Mutating a nanobody against a Rotaria TIR domain-containing protein

The nanobody covered a mostly helical surface on a TIR domain-containing protein from Rotaria. A helix near the target's C-terminus ran through this patch, presenting small nonpolar surfaces among amide and charged side chains, with an aromatic loop on one flank. Every structure and binding effect described here was computed, not measured.

Target sequence, possibly a single domain of the protein: MFDLMISYHYSDKEICGQIYDRLMASNFYRVFFDREHAHEMLPNAMAEAIEKSSIVLICFSSKYRGSYGCRMAAEYAEKRQRPIIPVKLDELYCPTGWLNNIVANKHCIGFKEFNFSNAYANLIQQIDDVKMKANI

Starting nanobody: QVQLQESGGGLVQAGGSLRLSCAASGSDFSKKTRGWYRQAPGKQREFVAISLRDRTEYAGSVKGRFTISRDNAKNTVYLQMNSLEPEDTAVYYCNVFINGQNYWGQGTQVTVSA

Backbone model:
Amino acid sequence: MFDLMISYHYSDKEICGQIYDRLMASNFYRVFFDREHAHEMLPNAMAEAIEKSSIVLICFSSKYRGSYGCRMAAEYAEKRQRPIIPVKLDELYCPTGWLNNIVANKHCIGFKEFNFSNAYANLIQQIDDVKMKANI
Amino acid sequence: QVQLQESGGGLVQAGGSLRLSCAASGSDFSKKTRGWYRQAPGKQREFVAISLRDRTEYAGSVKGRFTISRDNAKNTVYLQMNSLEPEDTAVYYCNVFINGQNYWGQGTQVTVSA
């Protein structure tokens, strides 16, 4: 059982790894983060990870939007009514299509390398708010 | 309407201590995230300390030296700052996080002389 799942495209593994490491350093969260497979997890493994996680962090870029595996994970999280926190990894990218349909109505957390500490602070505040509203 | 009022800033020598206070009004914020940020001249406002519902978090540069605490009866949050360094010189802002948005006070100046 996990508090958070990080859903991401392999090309974003460096920044997503930094997010994972910082969350784990707090000693407060159980985080699912598949460094080996990323967006190419087998469908059953991806579904199980989502089902065992309280909140899904959709850490996105244009590569996420263009990935079938990422789409499957994001749409399954929404189908299973998992709380979703969008995390924007590329300041200049604006989500479109199916990704926008999932993330547009949710408060999005931006991660910029220059300002990582503030982005982390915003993320944990949003996690806390989402847990309160979902009564988890 | 959310109103935040910081106090307790001032001039202090390196190695010294200050305690900042932030009184809030307009609502009961006992279940909301409260925090402290700071902004030095020419720099971006940066996270210092956050009080979540069930824990606190600190920026690495202040961990072990600063302590955030609350008095919910007074709707007030505090920042105890010990072992102050010249690099701690900044305007300190308290905030409250509501529905994905940060709300800020006017700030209080902290100046740490060598």

Residues are numbered sequentially along each chain, without an antibody numbering scheme. All mutations were in the nanobody, and each variant was built on and compared with the running best, initially the starting design.

The first variant was L52N, in CDR2, where leucine lay against the target's Ile124, Gln125 and Asp128. Computed binding went down sharply. Asn52 hydrogen-bonded to Asp128 but gave up the leucine's packing, and the nanobody's Asn99 lost its bond to the target's Lys133. A polar bond was probably poor compensation for nonpolar contact here.

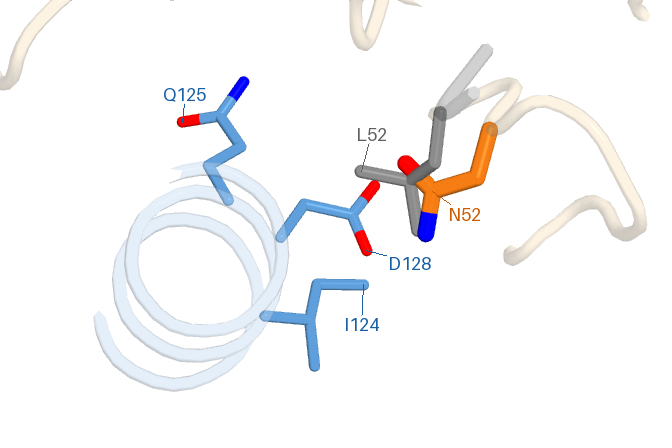
L52N beside Ile124, Gln125 and Asp128, with the old side chain gray, the new one orange and target residues blue. The close-ups each come from a single predicted structure, whose polar contacts are dashed; the description keeps to bonds found in a majority of the models.

I50Y replaced a CDR2 isoleucine that rested on the target's Ala121 and Gln125. This variant was expected to be a much weaker binder. The tyrosine reached Ile124 instead, while the nanobody's Leu52 lost its packing with Gln125 and its Arg53 that with Asp128. The ring may have been too bulky to let the neighboring loop settle against the helix.

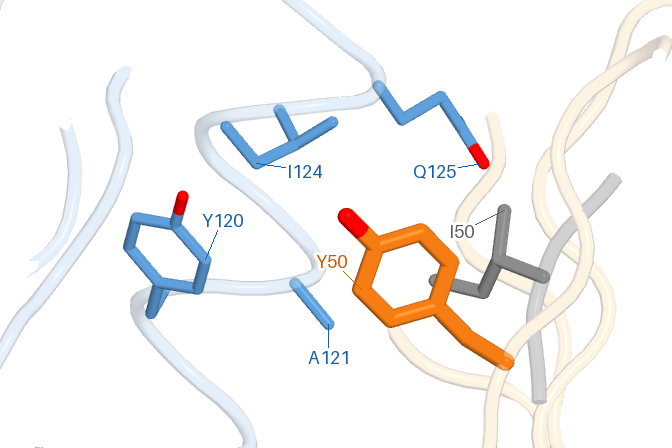
I50Y with the target's Tyr120, Ala121, Ile124 and Gln125.

R53A removed a CDR2 arginine that formed a salt bridge with the target's Asp128 and touched Met132. The predicted effect was neutral. Ala53 only grazed those residues, and the nanobody's Thr33 picked up a hydrogen bond to Asp128. The salt bridge seemed dispensable, perhaps because that bond made up for it.

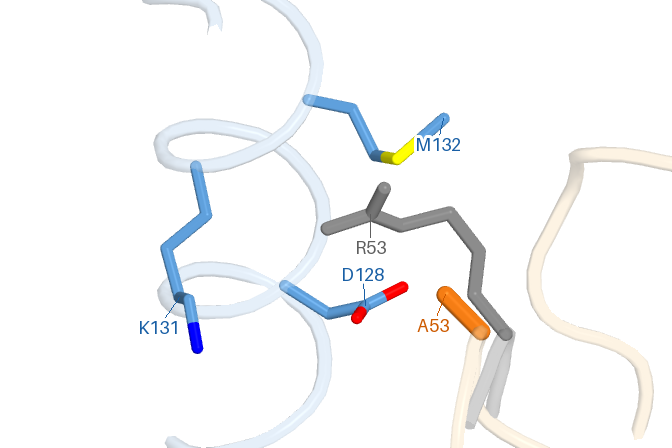
R53A near the target's Asp128, Lys131 and Met132.

D54K+R55M changed adjacent CDR2 residues. Asp54 had sat near the like charge of the target's Asp128, while Arg55 leaned on the target's Phe28 and Tyr29 and hydrogen-bonded to the latter. The pair underperformed badly in silico. Lys54 found no steady partner, and Met55 touched Phe28 and Ile124 but no longer Tyr29. Removing an apparent charge repulsion was evidently not enough, and the loss could not be assigned to either mutation.

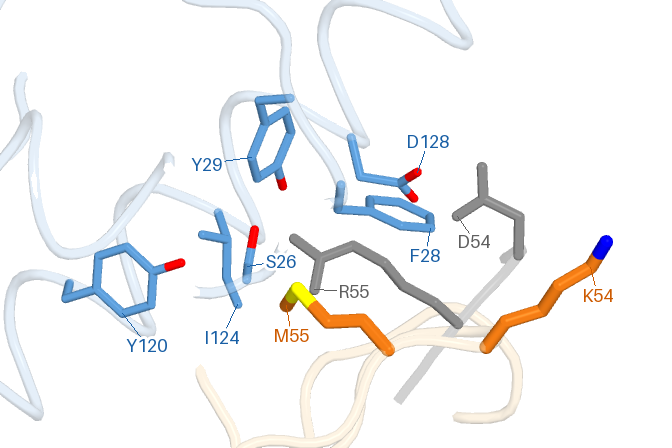
D54K+R55M with the target's Phe28, Tyr29, Ile124 and Asp128.

R55G took away the same arginine, the partner of the target's Phe28 and Tyr29, on its own. Computed binding held steady. Glycine scarcely reached Phe28, but the nanobody's Thr33 and Tyr37 gained hydrogen bonds to Asp128 and Gln125, respectively. The arginine thus appeared optional, and its absence alone was unlikely to explain the preceding result.

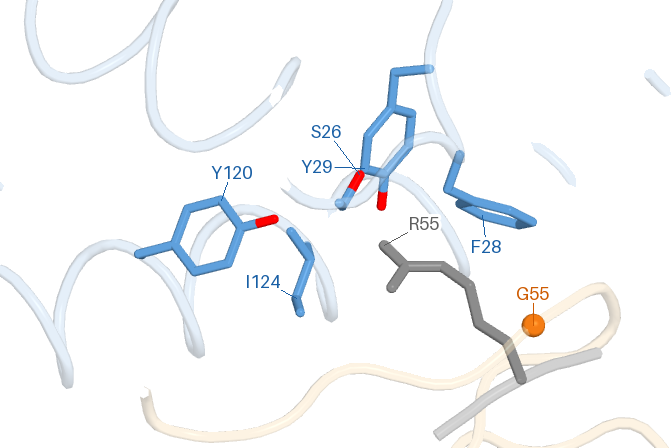
R55G beside the target's Ser26, Phe28 and Tyr29.

In CDR3, N99S shortened an asparagine that hydrogen-bonded to the target's Lys133. The variant was level with the running best by the score. Ser99 only brushed Asp129 and Lys133, suggesting that the bond contributed little.

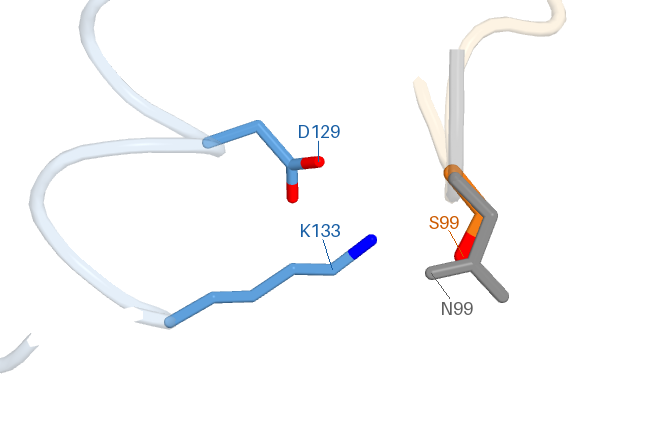
N99S with the target's Asp129 and Lys133.

L52F+G100Y introduced aromatic rings in CDR2 and CDR3. Leu52 had touched the target's Ile124, Gln125 and Asp128, and the backbone of Gly100 had bonded to the target's His107. The predicted effect was strongly negative. Phe52 kept Ile124 and Asp128 but lost Gln125. Tyr100 lay against His107 and Gln126 and bonded to Lys133, while the nanobody's Phe97 and Asn99 lost their contacts with Gln126 and Lys133, respectively. Either ring, or both, may have crowded the interface.

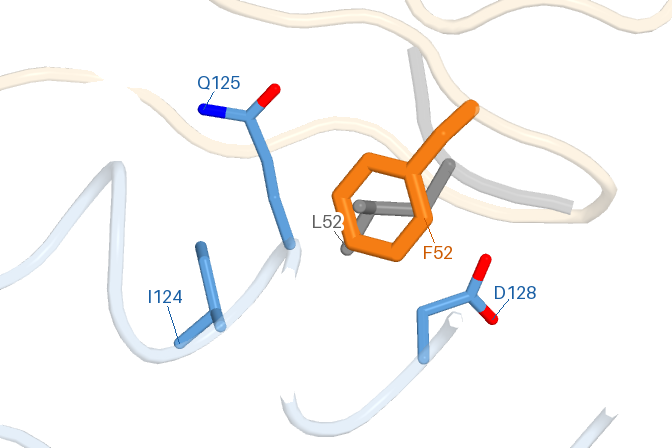
L52F, from L52F+G100Y, against the target's Ile124, Gln125 and Asp128.

I50V trimmed one carbon from the isoleucine over the target's Ala121 and Gln125. It performed about as well as the running best in silico. Val50 retained Gln125 but not Ala121, and the nanobody's framework Phe47 gained packing against Asn118. A slightly smaller branched, nonpolar residue apparently still fitted.

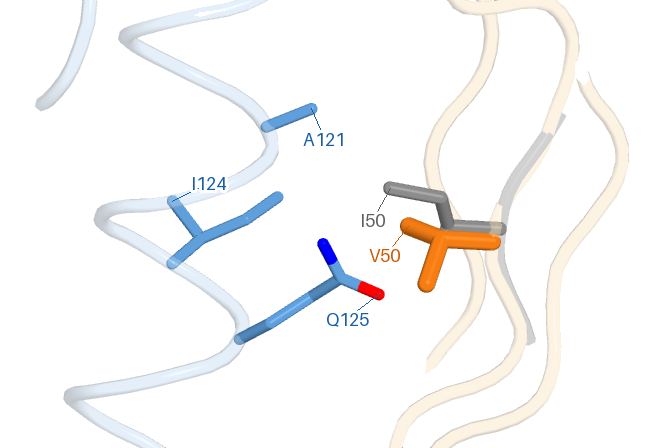
I50V over the target's Ala121, Ile124 and Gln125.

T33S removed a methyl group from a CDR1 threonine that touched the target's Gln125. Computed binding went up, and this variant became the running best. Ser33 kept that contact and added a hydrogen bond to Asp128. Its hydroxyl may have been freer to face the carboxylate, although threonine had made this bond in the R53A and R55G variants without a net gain.

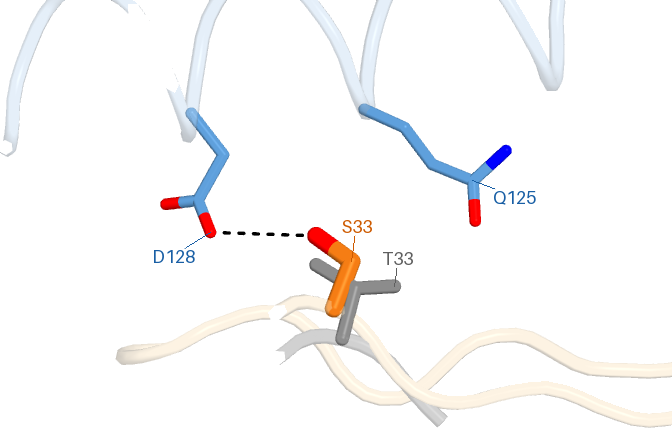
T33S with the target's Gln125 and Asp128.

With Ser33 carried forward, D28N neutralized a CDR1 aspartate that had no lasting contact with the target. There was no appreciable predicted effect. Asn28 also stayed clear, so the charge there probably mattered little.

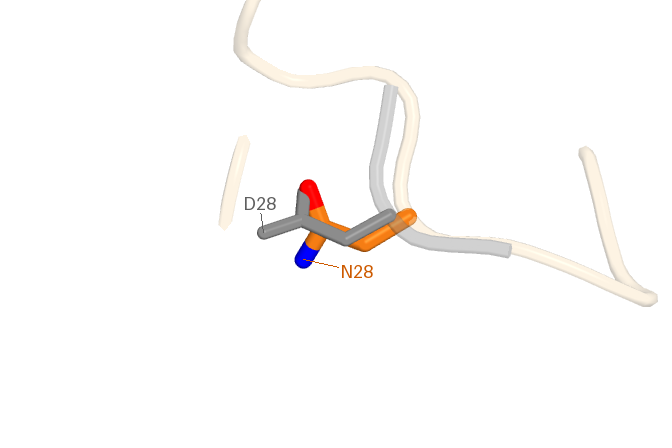
D28N, with no target residue close enough to be drawn.

R55H+G100S altered both CDR2 and CDR3. Arg55 still engaged the target's Phe28 and Tyr29, whereas Gly100 now only skimmed the target's His107 and Gln126. The double mutant outperformed the running best in silico and replaced it. His55 preserved the aromatic contacts and the bond to Tyr29, and Ser100 rested against His107 and hydrogen-bonded to Gln126. Elsewhere in the nanobody, the Tyr58 backbone bonded to Arg22, Phe97 reached Asp129 and Asn102 switched its bond from Asn122 to Gln125, while Ser33 and Leu52 stopped packing against Gln125. Closer CDR3 contact was a plausible reason for the gain, but neither mutation was tested alone.

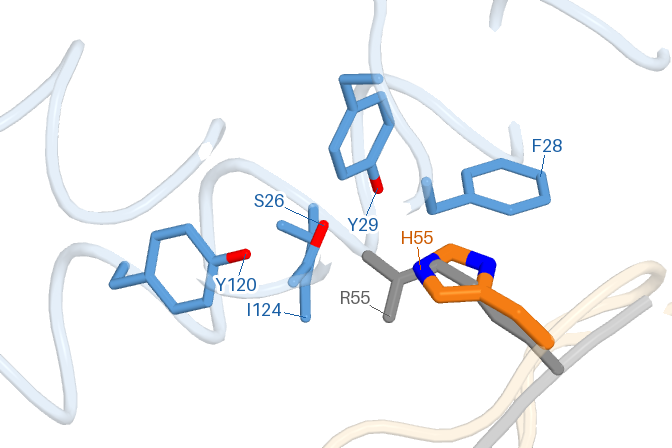
R55H, from R55H+G100S, beside the target's Phe28, Tyr29 and Tyr120.

On the T33S+R55H+G100S background, D54K reversed the charge of a CDR2 aspartate that now touched the target's Phe28. Computed binding stayed about the same. Lys54 touched Phe28 too, so this contact seemed indifferent to charge. The lysine was tolerated here, which left the earlier D54K+R55M result unexplained.

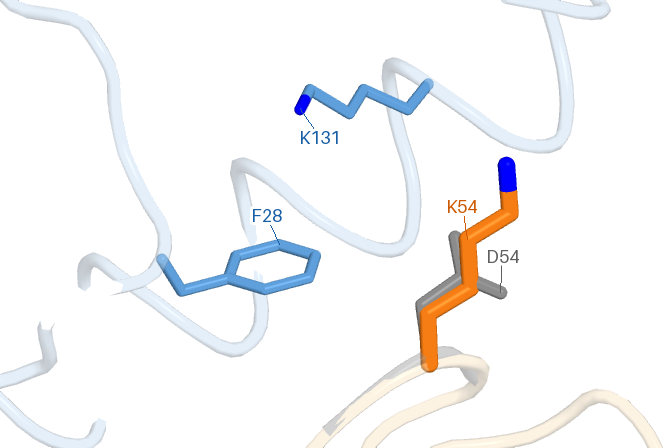
D54K near the target's Phe28 and Lys131.

N102H exchanged the CDR3 asparagine that bonded to the target's Gln125. The variant was expected to be neither a stronger nor a weaker binder. His102 bonded to Asn122 instead, while the nanobody's Ser33 and Tyr37 formed bonds to Gln125 and its Leu52 regained contact there. The rearranged contacts probably balanced out.

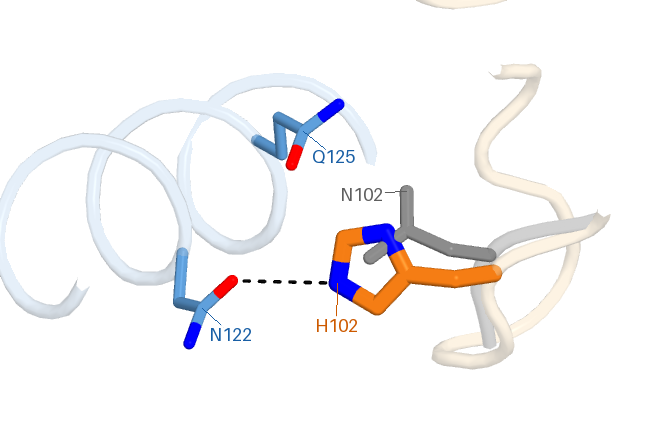
N102H with the target's Asn122 and Gln125.

N99F put a nonpolar ring in place of the CDR3 asparagine bonded to the target's Lys133. By the score, it was neither superior nor inferior. Phe99 made no stable contact, and the nanobody's Ile50, Phe97 and Ser100 each lost some packing as its Glu57 gained contact with Ser26. As with serine, the bond to Lys133 appeared expendable.

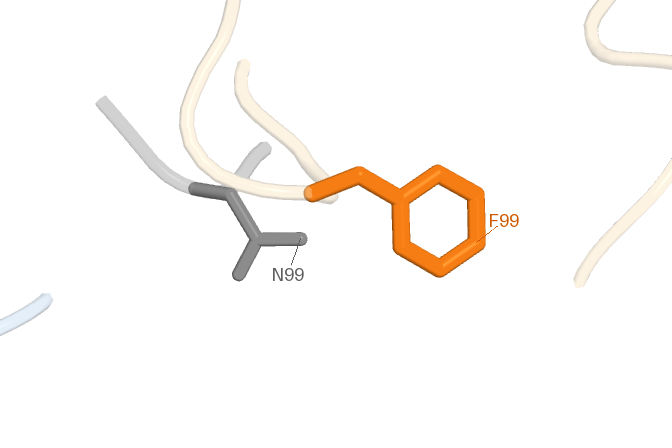
N99F, with the old binder overlaid on the new pose and no target residue near enough to draw.

D54K+N102H combined two earlier mutations, replacing the aspartate against the target's Phe28 and the asparagine bonded to its Gln125. The predicted effect was again negligible. Lys54 kept Phe28, His102 bonded to Asn122, and the contacts around Gln125 shifted as with N102H alone. The two mutations showed no sign of helping each other.

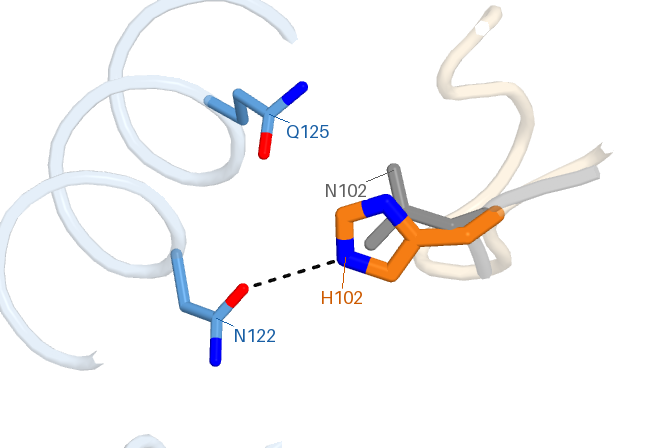
N102H, from D54K+N102H, beside the target's Asn122 and Gln125.

F97I replaced a CDR3 ring that spanned the target's Gln125, Gln126 and Asp129. This variant was inferior by the score. Ile97 reached only Gln125, the nanobody's Asn99 and Asn102 lost their hydrogen bonds, and its Arg53 came near the like charge of the target's Lys131. New contacts from the nanobody's Tyr37 and Leu52 to Gln125 did not compensate. The broad ring probably covered this stretch of helix better and helped position CDR3.

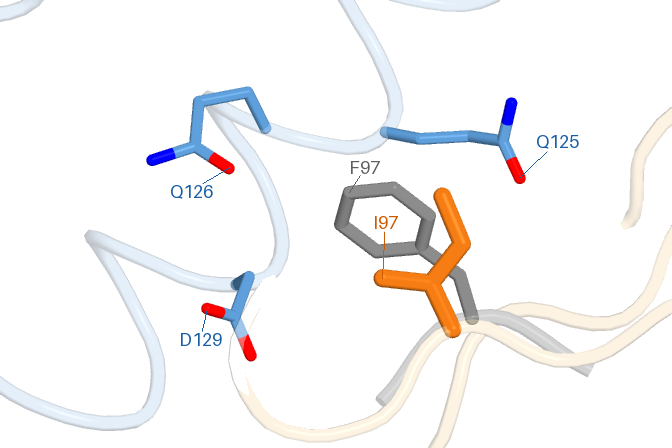
F97I against the target's Gln125, Gln126 and Asp129.

Y58K changed a CDR2 residue whose backbone bonded to the target's Arg22. Computed binding was essentially unchanged. Lys58 kept the bond, as might be expected of an interaction that did not use the side chain.

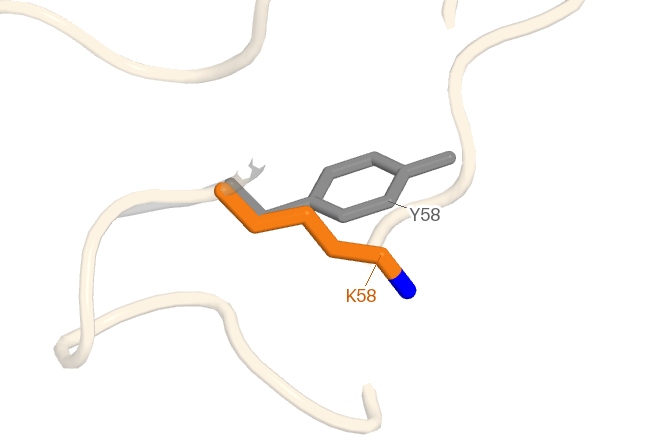
Y58K, with no target residue drawn nearby.

I50S put a small polar residue in place of the isoleucine on the target's Ala121 and Gln125. The variant was expected to be a far weaker binder. It could not be placed reliably on the target, so no new contacts could be read. Together with the valine and tyrosine results, this suggested that position 50 needed a nonpolar side chain of moderate size.

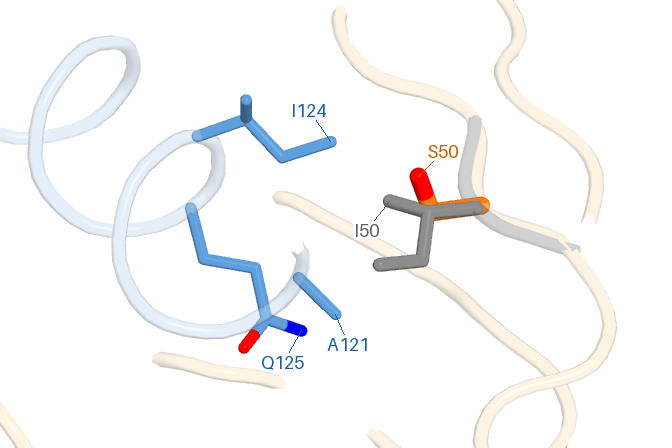
I50S, with the variant overlaid on the earlier design's pose near the target's Ala121, Ile124 and Gln125.

The best design overall was T33S+R55H+G100S, which outperformed the starting nanobody in silico and had a confidently modelled interface.

Final nanobody: QVQLQESGGGLVQAGGSLRLSCAASGSDFSKKSRGWYRQAPGKQREFVAISLRDHTEYAGSVKGRFTISRDNAKNTVYLQMNSLEPEDTAVYYCNVFINSQNYWGQGTQVTVSA

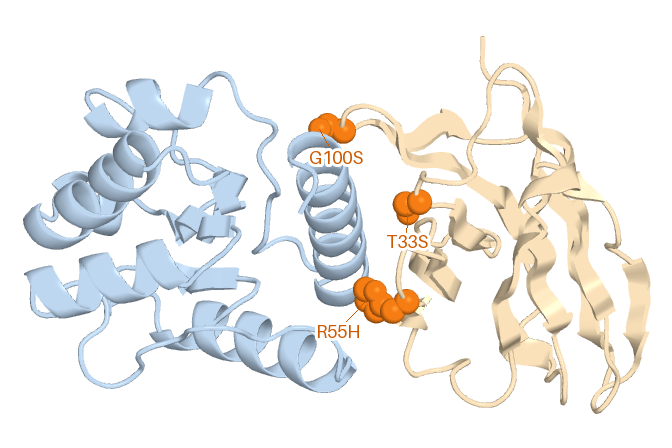
The final complex, with the target pale blue, the nanobody pale orange and side chains that differ from the start as orange spheres.

The predictions favored a nanobody that fitted closely along the target's helix from Ala121 to Asp129, carried by its positions 50, 52 and 97. Position 50 suited isoleucine or valine, position 52 leucine against Ile124 and Asp128, and position 97 phenylalanine across Gln125, Gln126 and Asp129. Serine was preferred to threonine at 33, though it was not among the final model's steady contacts. Histidine at 55, by the target's Phe28 and Tyr29, and serine at 100, by its His107 and Gln126, were favored as a pair.

The final model also held the nanobody's Glu57 in a salt bridge with the target's Arg22, and the backbones of its Arg45 and Phe47 bonded to the target's Asn118, but these positions were never varied. Nanobody positions 28, 53, 54, 58, 99 and 102 accepted single substitutions without predicted gain. The predictions argued against tyrosine or serine at 50, asparagine at 52, isoleucine at 97, and the pairs D54K+R55M and L52F+G100Y. Overall, they favored preserving well-sized nonpolar packing on the helix, with small polar side chains nearby to reach its amides and carboxylates.